# Shaping a minibinder against EP364R

A loop tyrosine with its backbone open to hydrogen bonding marks this site on the ERCC4 domain-containing protein EP364R. Around it lie hydrophobic side chains, a proline and a few charges. Here a series of mutants of a 64-residue minibinder is ranked against that surface, each made from and compared with the best design so far, the incumbent. All structures are computer models, and all binding outcomes are predictions rather than measurements.

Target sequence: MVIQIDTREKAKAIRSIEAEFEKQNIQHFSSKLYVGDYMSLDNPRLCIDRKQNLNELCSNVSSVPQKGKDGRIRRDKEGKVMTDLARFSAELDRAQKNGIKIIILCEHGKGMRTLDDVKNWNNPRLRTSPLAMSGKRLHQILLTLSKTYNFDIVFCDKRNTGKEIIRILGGNTSE

Starting binder: DILIVRLKSDNLEELKEQMIEIAGIVKSKKYKKIKVDFSFLSEKNKKIFKIWIKRTGFPELEEI

This is the structural model for those sequences.
Amino acid sequence: MVIQIDTREKAKAIRSIEAEFEKQNIQHFSSKLYVGDYMSLDNPRLCIDRKQNLNELCSNVSSVPQKGKDGRIRRDKEGKVMTDLARFSAELDRAQKNGIKIIILCEHGKGMRTLDDVKNWNNPRLRTSPLAMSGKRLHQILLTLSKTYNFDIVFCDKRNTGKEIIRILGGNTSE
Amino acid sequence: DILIVRLKSDNLEELKEQMIEIAGIVKSKKYKKIKVDFSFLSEKNKKIFKIWIKRTGFPELEEI
Repeated sequence: MVIQIDTREKAKAIRSIEAEFEKQNIQHFSSKLYVGDYMSLDNPRLCIDRKQNLNELCSNVSSVPQKGKDGRIRRDKEGKVMTDLARFSAELDRAQKNGIKIIILCEHGKGMRTLDDVKNWNNPRLRTSPLAMSGKRLHQILLTLSKTYNFDIVFCDKRNTGKEIIRILGGNTSE
Repeated sequence: DILIVRLKSDNLEELKEQMIEIAGIVKSKKYKKIKVDFSFLSEKNKKIFKIWIKRTGFPELEEI
């Protein structure tokens, strides 16, 4: 198996992941990926999109209007308000249109196993920010998105991210 | 200014090494266009390579 790593996955941030690839004799290289962060050259129809924690997912699904450096609301070419949710949804849509299966790998191992477990997540940011997203709300949004765009979510402890990438990418063969 | 690559091995392990090499050539920005002939590959391996080209989005890569 040869793993292609997207260039946006910076070497400093993924040292432990690359160390696991080397330990298991998995060849890997850094080169731009249009969709996702990790894929095997054996199956280019499957990719992993790594999330560092549940709050990164909260950010990805935020409907808060993006603001430019001038403080004005950013709009796309069609005049639609730009949000992180719109950007995330566009990525999911591109994958679906190209027949690419996305596995979101979220590095949160505190008893979290499935999407249903997210509804019980007590977001620690709620202690200092009452507008922070609850686990219940995040679960509702992710459930809707997963049905719309047909992606899966897997959870793991940060210590096991490299092993999970190898397991997920090595378990599927393109036919 | 244009590189032509002919893929003549239908061995998947050799094909993967060629994918890595092509990605490295693109990264070097030595060529404005890289034309790849994969007509000799099996349908399985052609499909893998064609999907890979779409996934990388290399504007320099073209199928002959």

The binder's first helix lays K16, M19 and I20 across a patch formed by target V2, F29, L41 and D42. Its second helix sets I48 and I51 against target P44, W52 beside target Q4, and R55 along the loop carrying that tyrosine, Y34.

## 1. I48E, R55E and T56N

Should we expect I48E, R55E and T56N to leave binding intact, or change it? The prediction is a change, much for the worse. In the incumbent, I48 rests on target P44, while R55 hydrogen-bonds to the backbone of target Y34, V35 and P44 and lies against M39, C47 and I100. Binder T56 only grazes the target. The mutant has no reliable pose. Acidic side chains plausibly suit this hydrophobic surface poorly, though no substitution is isolated.

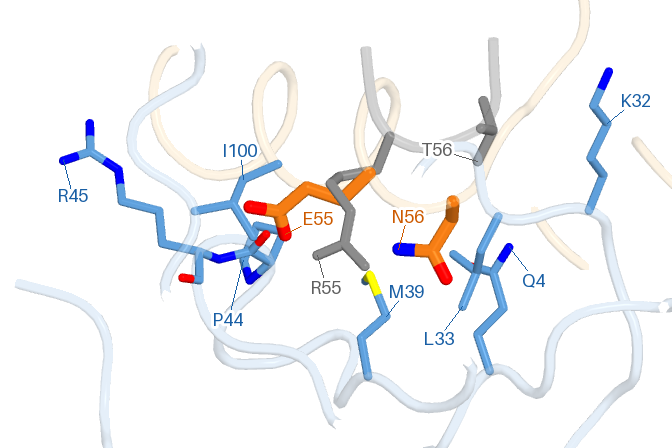
R55E and T56N, laid onto the incumbent's pose near target Q4, M39 and P44, with old side chains gray, new ones orange and target residues blue. The close-ups each come from a single predicted structure, whose polar contacts are dashed; the text follows the consensus of the predictions, so the two can differ.

## 2. K44N

Does the K44N mutant hold the target more tightly? Seemingly not; its predicted grip stays similar. Neither lysine nor asparagine at this second-helix position makes a lasting target contact, which probably explains why losing the charge matters little. The incumbent keeps K44.

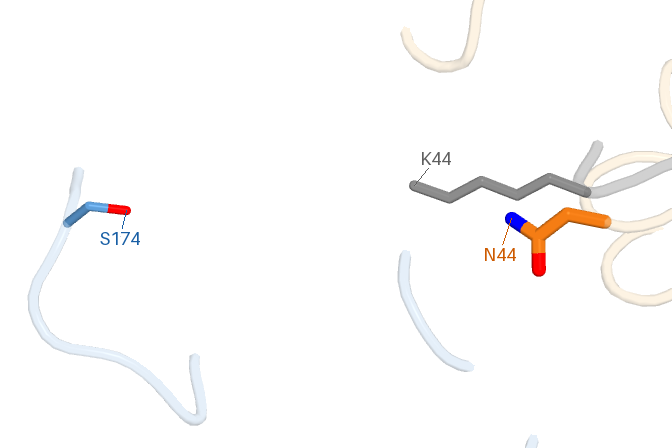
K44N, shown with target S174.

## 3. E17K, I48E and R55E

Do E17K, I48E and R55E weaken or strengthen binding? They are predicted to weaken it greatly. E17, on the binder's first helix, only brushes target Q27, whereas I48 and R55 sit within the interface. No dependable complex emerges. Since the first mutant shares both new glutamates, suspicion falls on that pair.

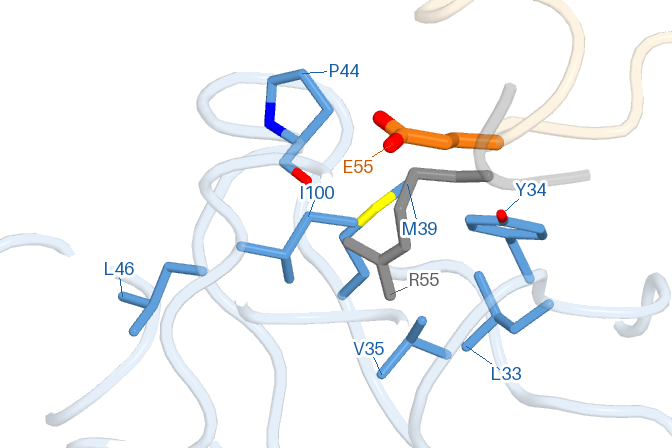
R55E among target Y34, V35, M39 and P44.

## 4. M19V, I20T and I51N

How should the M19V, I20T and I51N mutant rank against the incumbent? Far below it in predicted binding. Binder M19 normally covers target L41, I20 covers V2 and F29, and I51 covers P44 and R45. The replacements are smaller or more polar, and the mutant cannot be placed with confidence. Stripping hydrophobic surface from both helices is a likely cause.

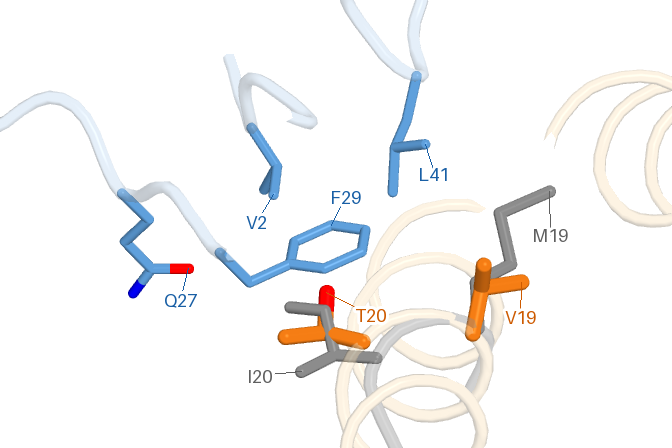
I20T and M19V beside target V2, F29 and L41.

## 5. K16E, R55F and F58N

Will K16E, R55F and F58N leave binding intact, or change it? They change it sharply for the worse in the model. Binder K16 forms a salt bridge with target D42, which glutamate would repel. Phenylalanine at 55 cannot supply arginine's side-chain hydrogen bonds, and loop residue F58 has only glancing contact with target S31 and K32 to lose. Without a trustworthy pose, the share of each is unknown.

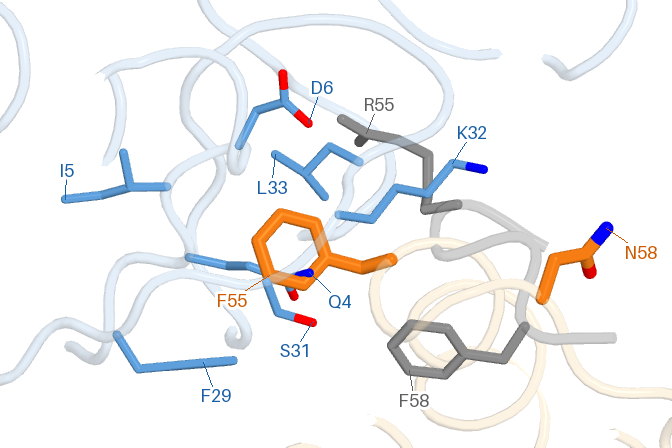
R55F and F58N, laid onto the incumbent's pose near target Q4, S31 and K32.

## 6. A23I and W52N

Does the mutant with A23I and W52N hold on more tightly? Seemingly not; its predicted grip loosens. Binder A23 scarcely reaches target F29 and S31, and W52 hydrogen-bonds to target Q4. Asparagine may be too short to replace tryptophan, or isoleucine may crowd the first helix. The pose is too uncertain to decide.

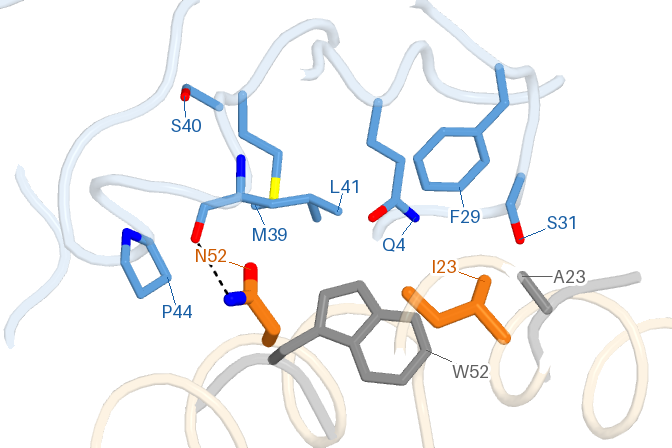
W52N and A23I with target Q4, F29, S31 and M39.

## 7. I51K and R55E

Do I51K and R55E weaken or strengthen binding? They weaken it, by prediction. K51 still lies on target P44 and R45 and adds a hydrogen bond to the N98 backbone. E55 keeps the bonds to target Y34 and V35 but loses the one to P44. Its negative charge now sits among target L33, V35, M39 and I100, where shedding water is probably costly.

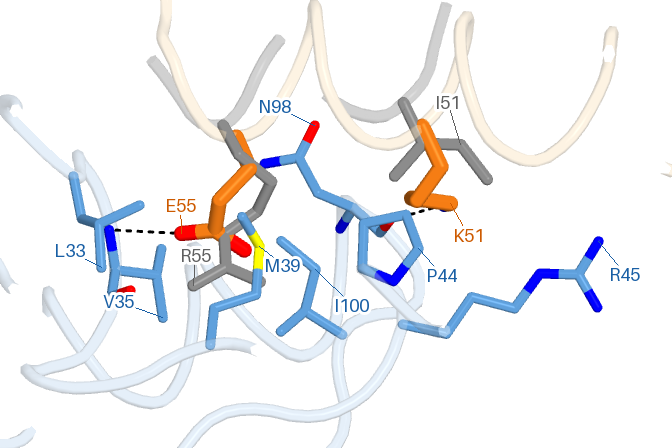
R55E and I51K with target V35, M39, P44 and N98.

## 8. I48F and I51L

Where does the mutant with I48F and I51L rank? About level with the incumbent in predicted binding. F48 extends beyond target P44 to L41 and D42, while L51 covers P44 and R45 as isoleucine does. Both positions appear to tolerate other hydrophobic shapes, but the wider contact brings no clear gain, and neither substitution is kept.

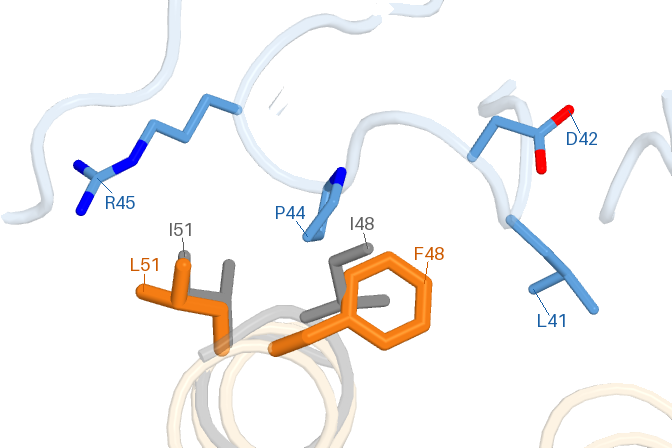
I48F and I51L against target L41, D42, P44 and R45.

## 9. I51Y

Should we expect I51Y to leave binding intact, or change it? The prediction is a change for the better. Tyrosine meets the same target residues, P44 and R45, and its flat ring may fit proline and the arginine stem more closely. Elsewhere, binder I20 gains contact with target L41, and binder K47 no longer sits near the like charge of R45. This mutant becomes the incumbent.

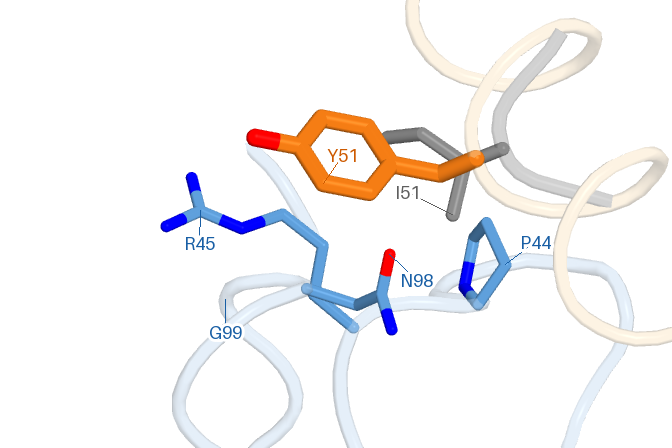
I51Y beside target P44, R45, N98 and G99.

## 10. K16R and G57W

Do K16R and G57W give a tighter hold? Seemingly not; the modeled grip loosens greatly. K16 lies against target L41 and pairs with D42, while G57, in a binder loop, just grazes target Y34. Arginine preserves the charge, so replacing flexible glycine with bulky tryptophan looks more disruptive. That remains a guess, as the mutant has no convincing pose.

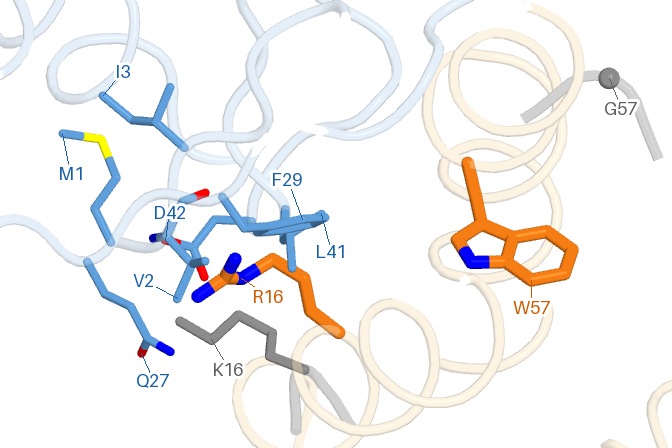
K16R and G57W, laid onto the incumbent's pose, with target V2, F29, L41 and D42.

## 11. I20Y, Y51E and W52V

Do I20Y, Y51E and W52V weaken or strengthen binding? They weaken it severely in the prediction. I20 fits against target V2, F29 and L41, where tyrosine may be too large. The other substitutions remove the ring on target P44 and R45 and the tryptophan that reaches Q4 and M39. Any of these could contribute, and no reliable pose remains to inspect.

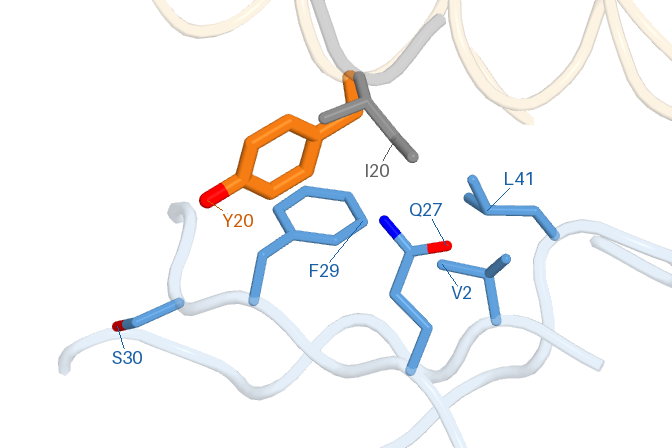
I20Y, laid onto the incumbent's pose near target V2, F29 and L41.

## 12. I48Y and K54F

How should the mutant with I48Y and K54F rank? Above the incumbent in predicted binding. Y48 stays on target P44 and adds a hydrogen bond to the L41 backbone. Farther along the second helix, K54 hardly meets target N98, whereas F54 rests against both Y34 and N98. Binder Y51 also gains a hydrogen bond to the N98 backbone, and binder K27 gains one to target S30. Either substitution could drive the gain, and both carry forward.

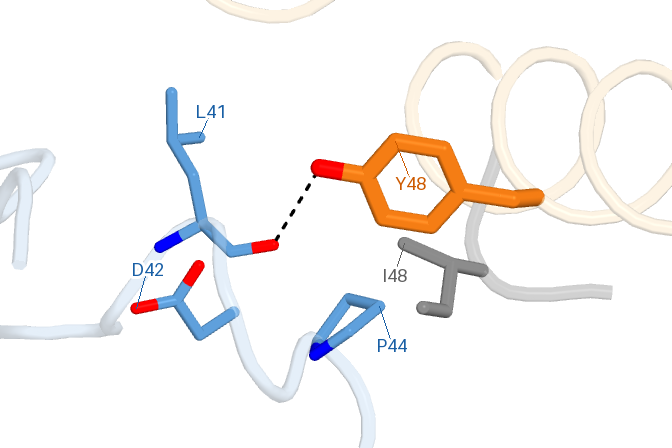
I48Y beside target L41, D42 and P44.

## 13. Y51W and F58L

Will Y51W and F58L leave binding intact, or change it? Computed binding changes, much for the worse. W51 touches target R45 and N98 but gives up tyrosine's seat on P44 and its bond to the N98 backbone. L58 loses only a faint contact with target S31. The larger ring at 51 is therefore the likelier cause, though it is not tested alone.

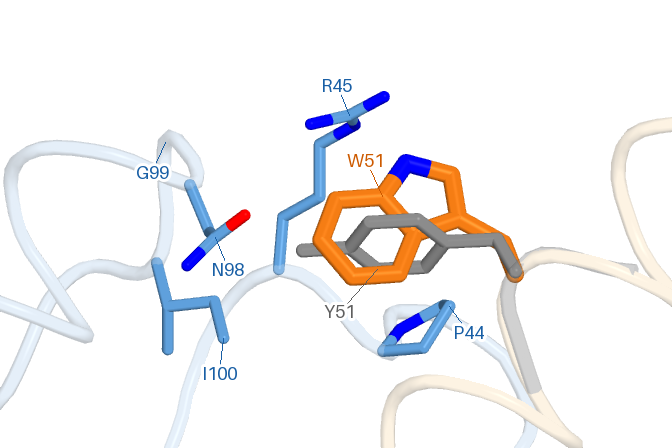
Y51W with target P44, R45, N98 and I100.

## 14. Y51K, F54K and T56N

Does the mutant with Y51K, F54K and T56N hold on more tightly? Seemingly not; its predicted grip is far looser. Lysines replace the rings covering target P44, R45, Y34 and N98, and no credible pose is found. Lost packing and positive charge near R45 may both count. T56 only skims target Q4, K32 and Y34, and its part is unclear.

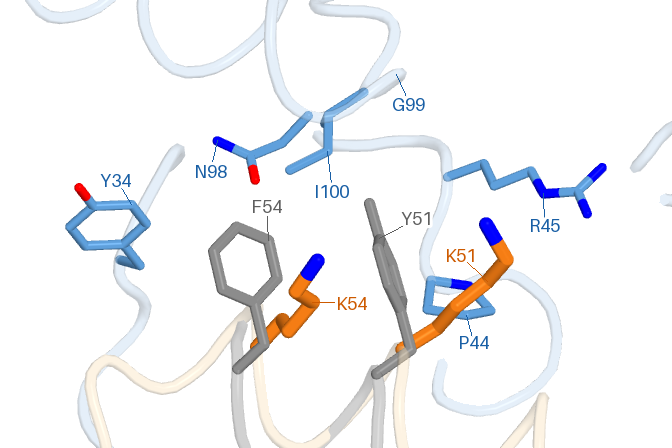
Y51K and F54K with target Y34, P44, R45 and N98.

## 15. R55Q

Does R55Q weaken or strengthen binding? It is predicted to weaken it. Glutamine hydrogen-bonds to the backbone of target Y34 and V35 and still lies against M39 and I100, but lacks arginine's bond to the P44 backbone. Binder Y51 and K27 also lose their recently gained hydrogen bonds. The shorter side chain seems to fit while anchoring this incumbent less well.

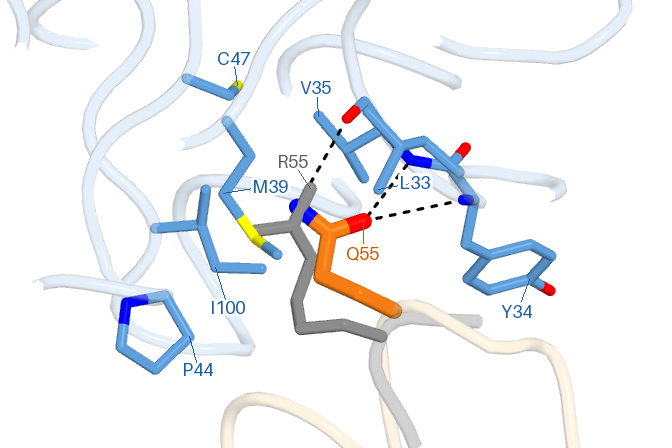
R55Q among target Y34, V35, M39 and P44.

## 16. K27R and Y51L

Where does the mutant with K27R and Y51L rank? Far below the incumbent in modeled binding. On the first helix, R27 keeps a hydrogen bond to the backbone of target S30 but loses lysine's additional bond to that serine. L51 still covers target P44 and R45 but has no hydroxyl to reach N98. The result fits a preference for tyrosine at 51, although these modest contact changes do not fully explain its size.

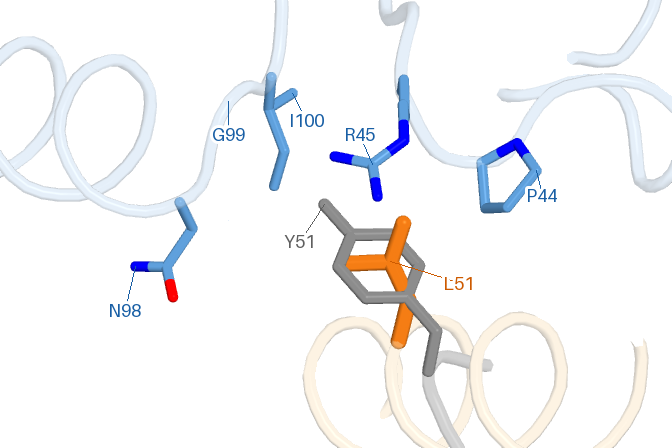
Y51L beside target P44, R45 and N98.

## 17. Y48I, R55Q and T56N

Should we expect Y48I, R55Q and T56N to leave binding intact, or change it? The model has it changing for the better. I48 keeps target P44 while giving up the bond to L41, and Q55 again engages the backbone of target Y34 and V35. N56 hydrogen-bonds to target Q4, which threonine only brushes. Binder Y51 loses its bond to N98 and gains contact with target G99.

All three substitutions carry forward. R55Q alone lowers predicted binding, so its effect apparently depends on its companions or is outweighed by them. The new Q4 bond is an attractive explanation, but no mutant isolates T56N.

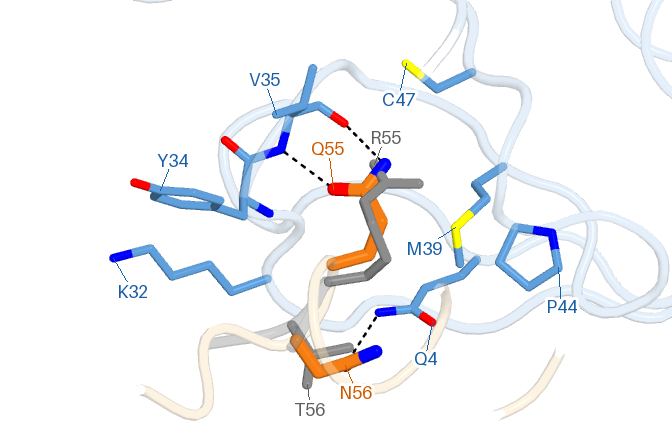
R55Q and T56N with target Q4, Y34, V35 and M39.

## 18. Q55E

Does the Q55E mutant hold the target more tightly? Seemingly not; its predicted grip loosens greatly. Glutamate shows the same contacts as glutamine, with target Y34, V35 and M39, so contacts alone do not explain the loss. Charge probably does: a carboxylate is costly to bury and, unlike glutamine or arginine, cannot donate hydrogen bonds to backbone carbonyls. The incumbent keeps Q55.

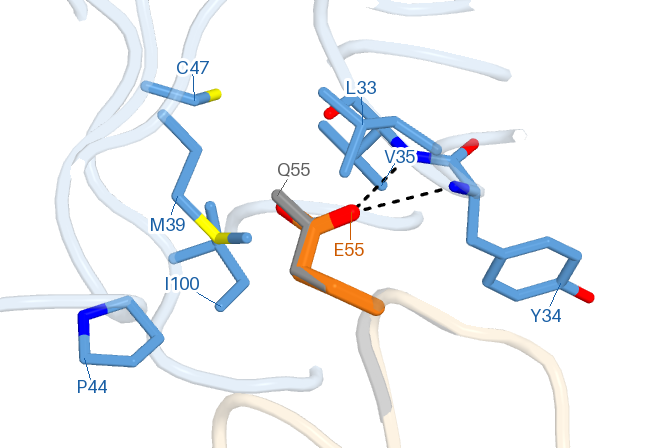
Q55E among target Y34, V35, M39 and I100.

## What EP364R asks of a binder

The best design overall is mutant 17, which differs from the start by I51Y, K54F, R55Q and T56N. It ranks far above the start in predicted binding, and its interface is modeled with confidence.

Final binder: DILIVRLKSDNLEELKEQMIEIAGIVKSKKYKKIKVDFSFLSEKNKKIFKYWIFQNGFPELEEI

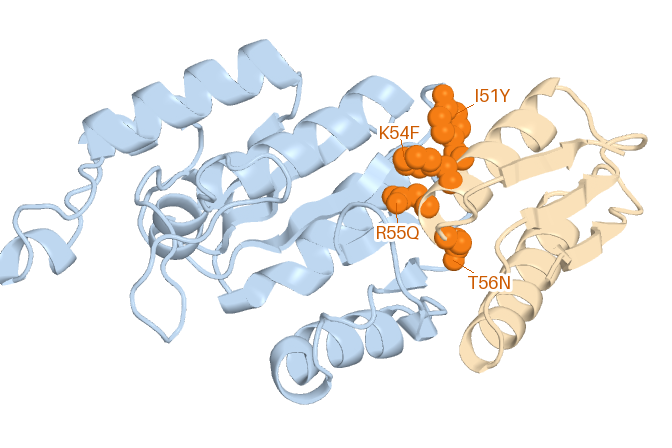
The final complex, with the target pale blue, the binder pale orange and side chains that differ from the start as orange spheres.

On the binder's second helix, the predictions favor tyrosine at 51, lying across target P44, R45, G99 and I100. Position 55 calls for a hydrogen-bond donor along the backbone of target Y34 and V35: arginine, or glutamine when accompanied by I48 and N56. Combined substitutions also support phenylalanine at 54 against target Y34, a hydrophobic or aromatic residue at 48 on P44, and W52 and N56 as partners for target Q4.

On the first helix, the favored models keep K16 paired with target D42, hydrophobic M19, I20 and A23 over the patch formed by target L41 and F29, and K27 bonded to the S30 backbone. None of these positions is tested alone.

Above all, the predictions argue against negative charge at 55. Less directly, they discourage replacing Y51, trading the hydrophobic contacts of either helix for small polar or charged side chains, and adding bulk at G57.